User: This site on a toxin from Rhodospirillales is mostly helical, with nonpolar side chains lying among charged ones. How can a minibinder cover the greasy parts without leaving charges cut off from water?

The target, possibly one domain of the toxin: MIYKTTRRADQDIIEIYLHGASTFGVDQAERYVEGMVAAFELLARNPQLARNRTEFDPPVRLHPYQSHMIAYVTRDDGILIIRVLHGRQAWERCLS

The starting 81-residue binder: SLLNYESEEDLKGYMAKFLKTMLRNGQGKFFAALIAKAAAGDDEEDDDEFVDEQAKKRKVSPEIAEQAKAMMKLFREKLRA

Modelled complex:
């Protein structure tokens, strides 16, 4: 019941923080990413919370968080966060 | 070591790991202070003193404070673009 993040997901996370800090201030960016990490932990405790989307190759599970979509897959001991992308349009291009 | 990274992607990965560690330890305000300093575009020669002052105020370990000093240069590079 743990989560891990890919290198790409880590890049997504820091870019989200830095954009938020530049646009809305560091206090809001901190709260936003704290909530995102809490969502990762929720998904790790409930790996099948989102349905497996076979329309993507490879298939992924998608969970909305605020203005982003968390893309993850299940693992034996939890989940692997693949990407965190802004809106449905952005992640459809990146996953396709 | 972080200073021996091979790509921009490795750099972003290190920054994200540092952020996640800070949030897990309840030290998000420390990370936020570093970002605000780097974003201000002021003289970087005071960065080491700034980090030490913030770490002291927030009771951040000396080990984390040293990592933060290395991170300040990376934050400035990333935020400059």
């Amino acid at each position: 019941m743990i989560y891990k993040t890919t290198r790409r997901a880590d890049q997504d996370i820091i870019e989200i923080y830095l954009h938020g800090a530049s646009t809305f201030g560091v206090d809001q960016a901190e709260r936003y990413v704290e909530g995102m990490v809490a969502a990762f932990e929720l998904l790790a405790r409930n790996p099948q919370l989102a349905r497996n989307r076979t329309e993507f190759d490879p298939p992924v599970r998608l969970h909305p968080y605020q203005s982003h979509m968390i893309a993850y897959v299940t693992r034996d001991d939890g989940i692997l966060i693949i990407r965190v992308l802004h809106g449905r349009q952005a992640w459809e291009r990146c996953l396709s | 070591s972080l200073l021996n990274y091979e790509s921009e992607e490795d750099l972003k990965g290190y920054m994200a790991k540092f952020l996640k560690t800070m949030l897990r330890n309840g030290q998000g305000k420390f990370f936020a202070a570093l970002i605000a300093k780097a974003a201000a575009g002021d003289d970087e020669e005071d960065d080491d003193e700034f980090v030490d002052e913030q770490a002291k105020k927030r009771k951040v370990s000396p080990e984390i404070a040293e990592q933060a000093k290395a991170m300040m240069k990376l934050f400035r590079e990333k935020l400059r673009a």

Expert: It has to match both shape and charge. Initially, binder helix 1 lies along target Ile14 and forms salt bridges with target Arg7, Asp10 and Glu15, while helix 2 meets target Tyr17, Val26 and Glu30. All structures here are computer models, and their binding effects are predicted rather than measured. Each variant mutates the reference, meaning the best binder so far, and is compared with it.

User: What does E9S+F31V do?

Expert: It is predicted to be very harmful. In the reference, binder Glu9 touches target Gln11 and shares a backbone hydrogen bond with it, while binder Phe31 rests against target Tyr17. Shorter side chains may weaken both contacts, but the variant has no reliable pose, and neither mutation can be blamed alone.

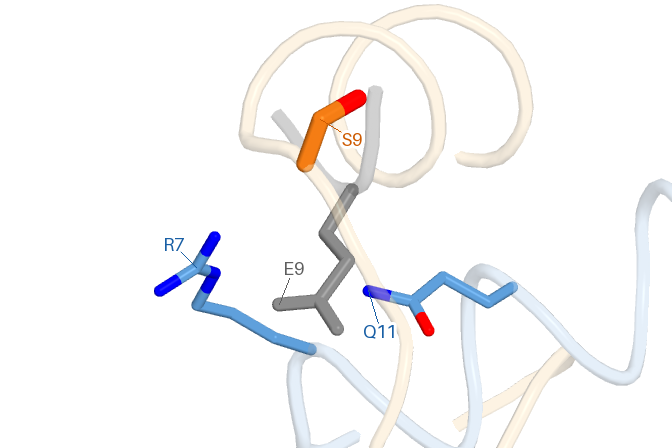
E9S is overlaid on the earlier pose near target Arg7 and Gln11, with the old side chain gray, the new one orange and target residues blue. The close-ups each come from a single predicted structure, whose polar contacts are dashed; a bond that most other predictions lack is treated as absent in the text.

User: And E9G+D10M?

Expert: Predicted binding is greatly reduced. Glycine removes the side chain beside target Gln11, and methionine cannot replace the salt bridge from binder Asp10 to target Arg7. Glycine may also loosen helix 1, although no dependable placement emerges to support these explanations.

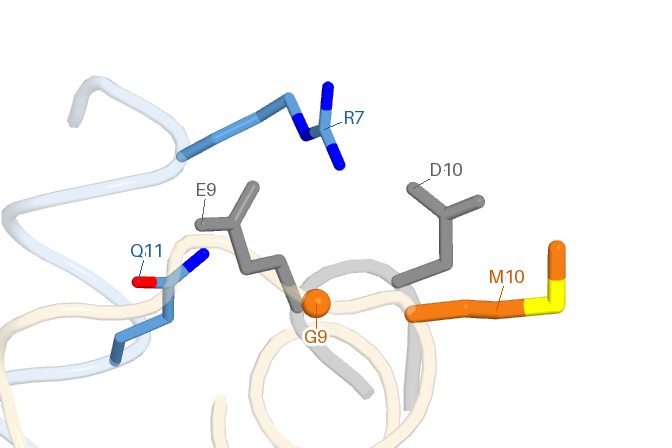
E9G+D10M is superimposed on the earlier pose beside target Arg7 and Gln11.

User: What about K17Y+A32F?

Expert: This pair is expected to hurt badly. Binder Lys17, in helix 1, has no consistent partner, whereas Ala32, in helix 2, sits against target Val26. Phenylalanine may be too bulky there, but the pose is uncertain and the tyrosine could also contribute.

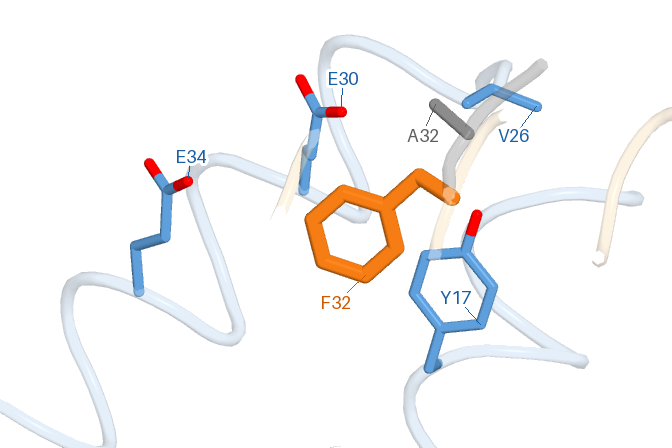
A32F is shown with target Tyr17, Val26, Glu30 and Glu34.

User: How does K29E fare?

Expert: It is predicted to destabilize the complex severely. Binder Lys29, in helix 2, forms a salt bridge with target Glu30. Reversing its charge plausibly turns attraction into repulsion, though the variant cannot be placed with confidence.

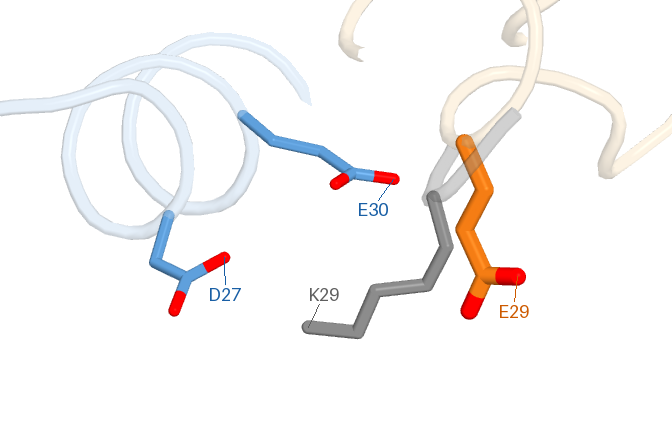
K29E appears beside target Asp27 and Glu30.

User: What happens with G13V?

Expert: Predicted binding is greatly improved. Binder Gly13 makes no lasting contact, whereas valine reaches from helix 1 to target Arg7 and Asp10. Even charged residues have carbon segments to lean on, so valine probably fills a gap, and replacing glycine may steady the helix. This variant becomes the reference.

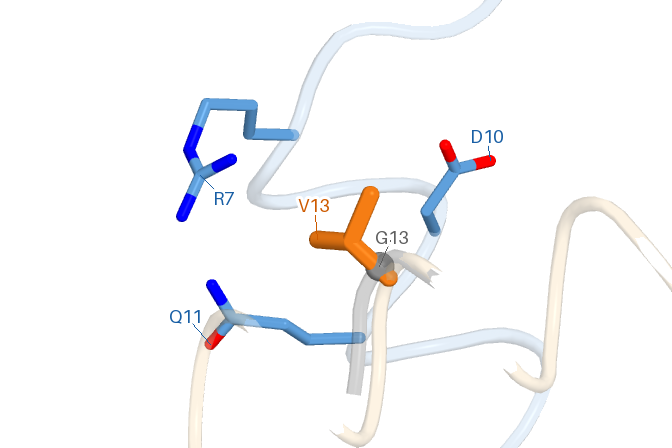
G13V is shown with target Arg7, Asp10 and Gln11.

User: And K20L?

Expert: It is expected to help. Binder Lys20, in helix 1, gives up a hydrogen bond to target Thr5 and a salt bridge with target Asp10. Leucine instead meets target Ile13, and binder Ala16 gains contact with target Ile14. Burying nonpolar surface seems worth more here than the polar pairings. The reference now carries G13V+K20L.

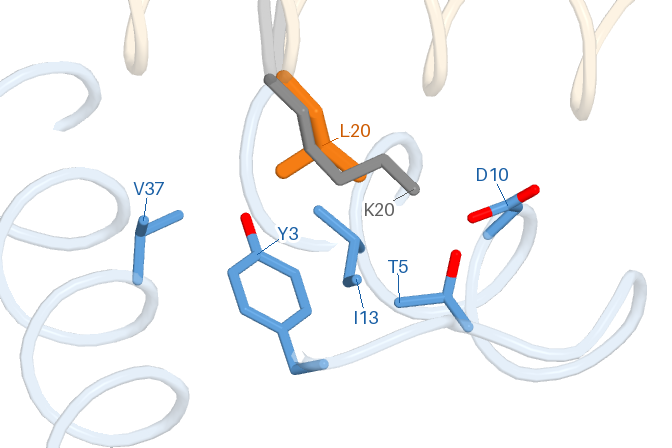
K20L is drawn among target Tyr3, Thr5, Asp10, Ile13 and Val37.

User: What does K29E do on this reference?

Expert: Here it is predicted to be harmless. The salt bridge with target Glu30 gives way to neighbouring negative charges, but a backbone hydrogen bond to that residue persists. Perhaps the better anchored helix 1 now lets the binder tolerate a mutation that the starting design cannot. With no gain, the reference keeps Lys29.

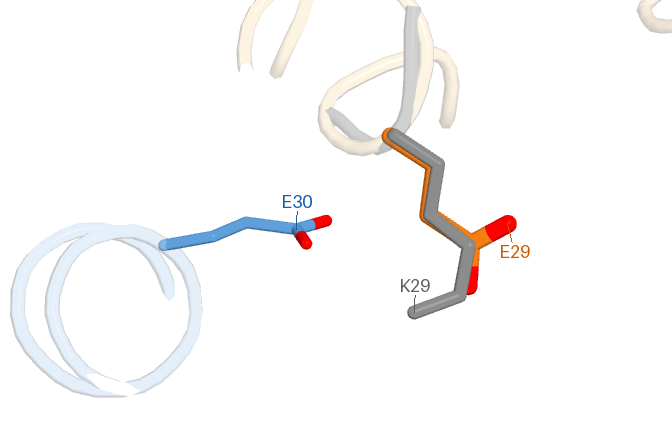
K29E is shown next to target Glu30.

User: What about A16I?

Expert: It is predicted to diminish binding sharply. Binder Ala16, in helix 1, nestles against target Asp10 and Ile14. The variant yields no trustworthy pose, but a likely explanation is that branched isoleucine needs more room than this spot offers.

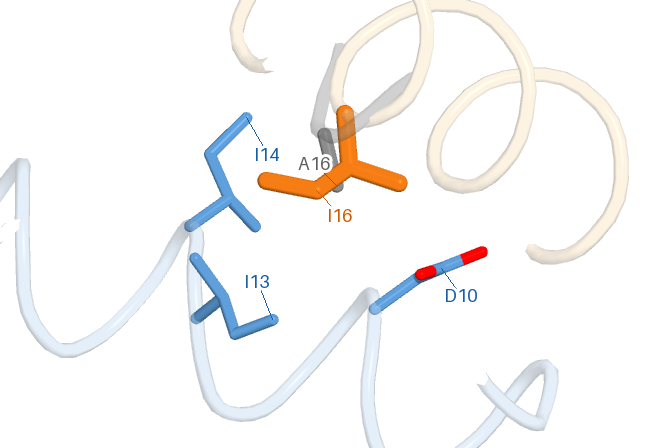
A16I appears with target Asp10, Ile13 and Ile14.

User: How does M15I+G28N compare?

Expert: Predicted binding is reduced. Binder Met15 spans target Ile14 and Leu18, while isoleucine reaches only the former. In helix 2, binder Gly28 just grazes target Glu30, whereas asparagine hydrogen-bonds to target Glu30 and Glu34. Binder Phe75 picks up target Leu18, but binder Leu20 loses target Ile13 and binder Ile35 loses target Val26. The lost packing may outweigh the gains, though the mutations' effects cannot be separated.

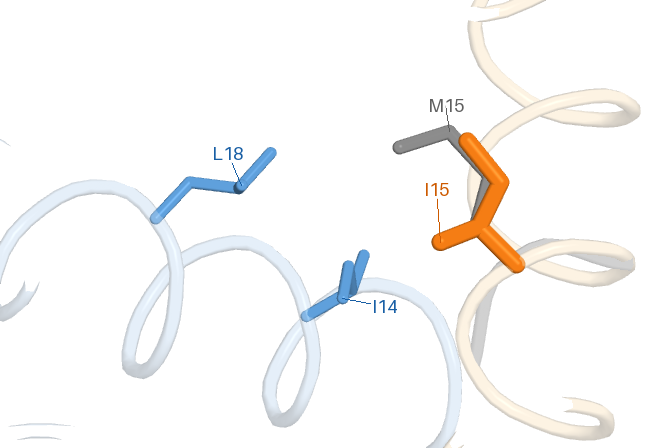
M15I is shown beside target Ile14 and Leu18.

User: And E9Q?

Expert: Predicted binding is essentially unchanged. Glutamine lies against target Gln11 just as glutamate does, suggesting that the charge matters little here. The reference keeps Glu9.

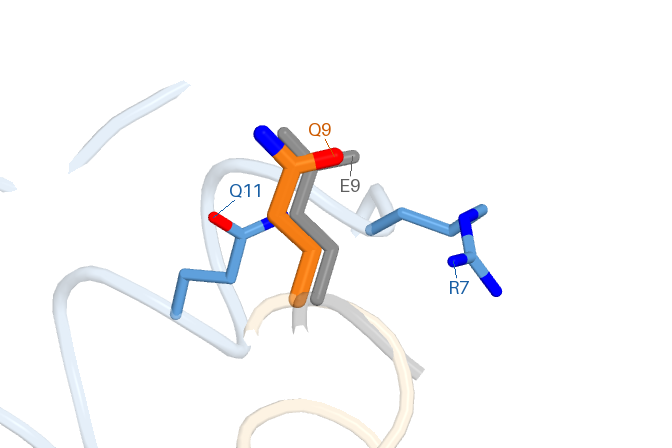
E9Q is drawn with target Arg7 and Gln11.

User: What comes of L20K+I35A?

Expert: The pair is predicted to be very harmful. Binder Lys20 recovers its polar links to target Thr5 and Asp10 but abandons target Ile13. Alanine at binder position 35 keeps target Tyr17 and loses target Val26. Among other shifts, binder Ala16 parts from target Ile14. Undoing K20L probably explains some of the decline, while the alanine's share is unknown.

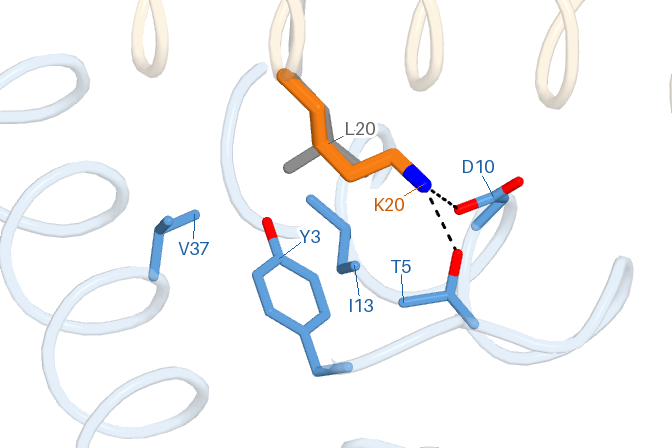
L20K appears among target Tyr3, Thr5, Asp10, Ile13 and Val37.

User: What about I35M?

Expert: It is expected neither to help nor to hurt. Methionine retains target Tyr17 but loses target Val26, and binder Ala16 loses target Ile14. New contacts from binder Arg24 to target Tyr3 and from binder Phe75 to target Leu18 may compensate. The reference stays as it is.

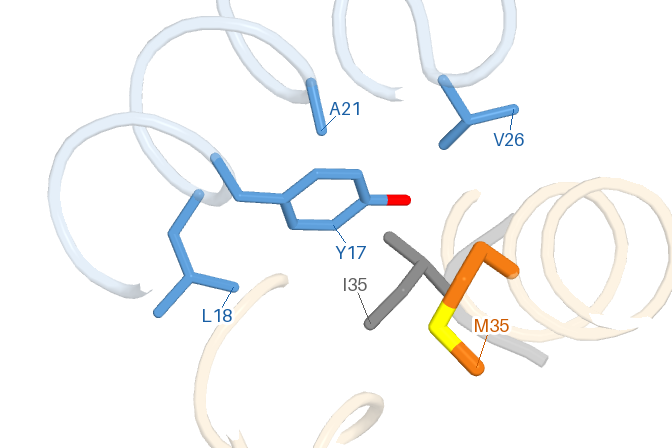
I35M is shown with target Tyr17, Leu18, Ala21 and Val26.

User: How does I35V+A39L fare?

Expert: It is predicted to boost binding. Binder Val35 keeps target Tyr17 and Val26 and adds target Leu18. Farther along helix 2, Leu39 reaches target Ala21 and Ser22, where alanine has no steady partner. Binder Leu79, in helix 4, also meets target Leu18. Broader nonpolar coverage is the likely reason, though neither mutation can be credited alone. Both enter the reference.

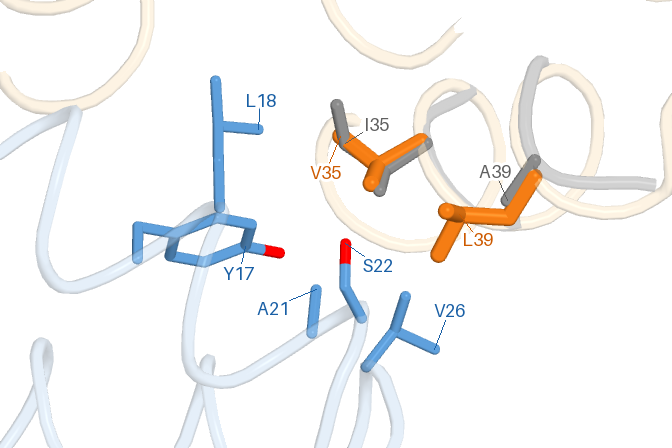
I35V+A39L is drawn with target Tyr17, Leu18, Ala21, Ser22 and Val26.

User: And V13Y+G28K?

Expert: This variant is predicted to destabilize the complex strongly. Binder Tyr13 touches target Arg7 but lacks valine's contact with target Asp10. Binder Lys28 gains a salt bridge with target Glu34, yet binder Leu23 loses target Val33 and Glu34, and binder Lys29 loses its backbone hydrogen bond to target Glu30. Either larger side chain might be displacing its neighbours.

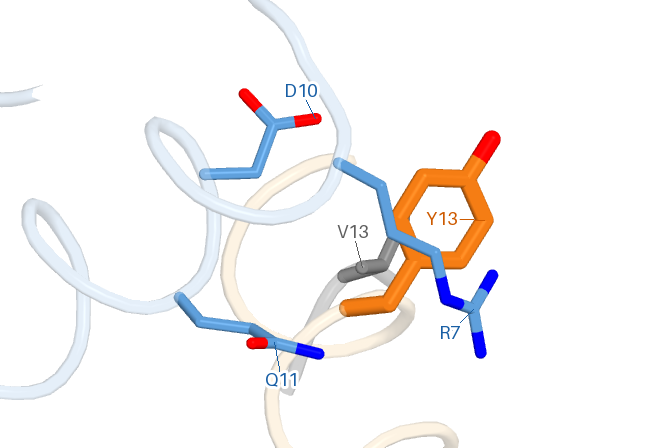
V13Y appears beside target Arg7, Asp10 and Gln11.

User: What does L19F do?

Expert: It is expected to hurt a great deal. Binder Leu19, in helix 1, rests against target Tyr17, and phenylalanine additionally touches target Ile13, Ile14 and Val33. These contacts do not explain the decline, though the rigid ring may crowd the site.

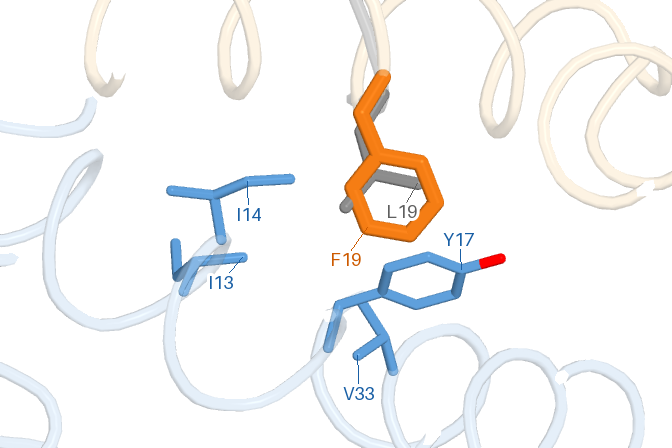
L19F is shown among target Ile13, Ile14, Tyr17 and Val33.

User: And L19G?

Expert: Predicted binding is sharply reduced. Glycine loses target Tyr17 and only brushes target Ile14. Contacts along helix 1 rearrange, and the salt bridge from binder Asp10 to target Arg7 disappears. Together with the phenylalanine result, this suggests that the position needs something close to leucine's size and shape.

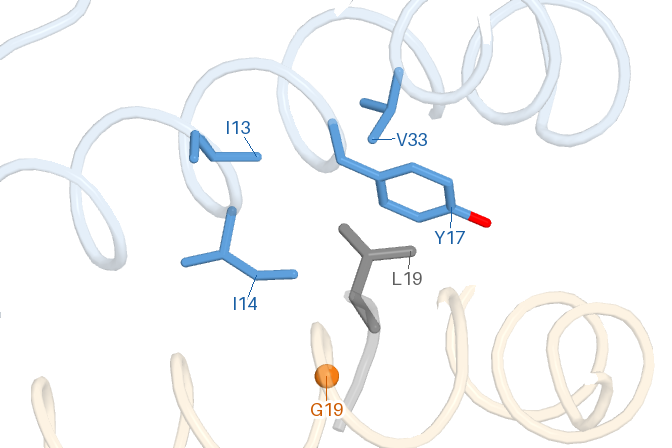
L19G is drawn with target Ile13, Ile14, Tyr17 and Val33.

User: What about R24N?

Expert: It is predicted to be harmless, with no real gain. Binder Arg24, in helix 1, lies against target Tyr3 and hydrogen-bonds to it. Asparagine keeps a hydrogen bond, which may be enough. The reference retains arginine.

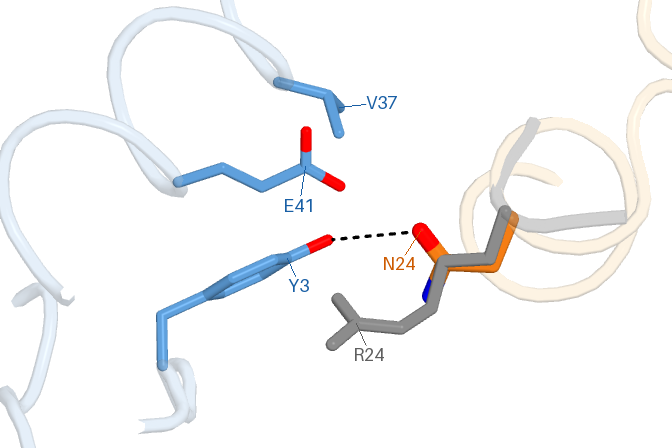
R24N appears with target Tyr3, Val37 and Glu41.

User: Which design is best overall?

Expert: It is the one carrying G13V+K20L+I35V+A39L. Its predicted binding is greatly improved over the start, and its interface is modelled with confidence.

Its sequence: SLLNYESEEDLKVYMAKFLLTMLRNGQGKFFAALVAKALAGDDEEDDDEFVDEQAKKRKVSPEIAEQAKAMMKLFREKLRA

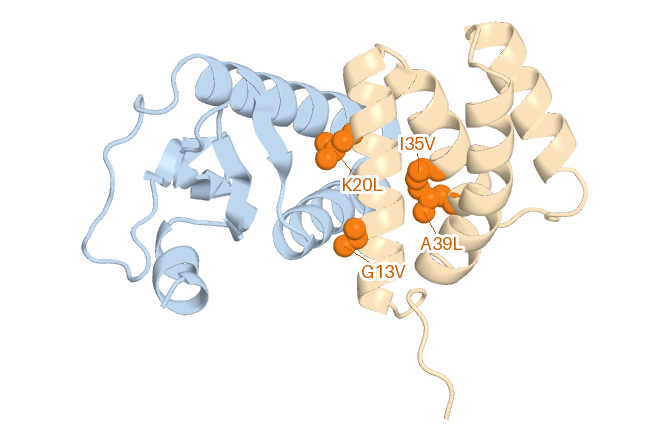
The final complex shows the target in pale blue and the binder in pale orange, with side chains that differ from the start as orange spheres.

User: What does this target want from a binder?

Expert: The predictions favor closely fitted nonpolar side chains. On binder helix 1, that means valine at 13 against target Arg7 and Asp10, small alanine at 16 beside target Ile14, leucine at 19 on target Tyr17, and leucine at 20 on target Ile13. On helix 2, Val35 and Leu39 together cover target Tyr17, Leu18, Ala21, Ser22 and Val26.

Around this core, binder Asp10, Lys12, Lys17 and Lys29 pair with target Arg7, Glu15, Asp10 and Glu30, respectively. The cost of reversing the charge at binder position 29 depends on the rest of the design, while positions 9 and 24 tolerate glutamine and asparagine, respectively.

The predictions argue against extra bulk at binder position 16, and against phenylalanine or glycine at 19. Aromatic rings at 13 and 32 also look unfavorable, though that evidence comes only from paired mutations. Added contacts are expected to help mainly when they preserve the surrounding fit.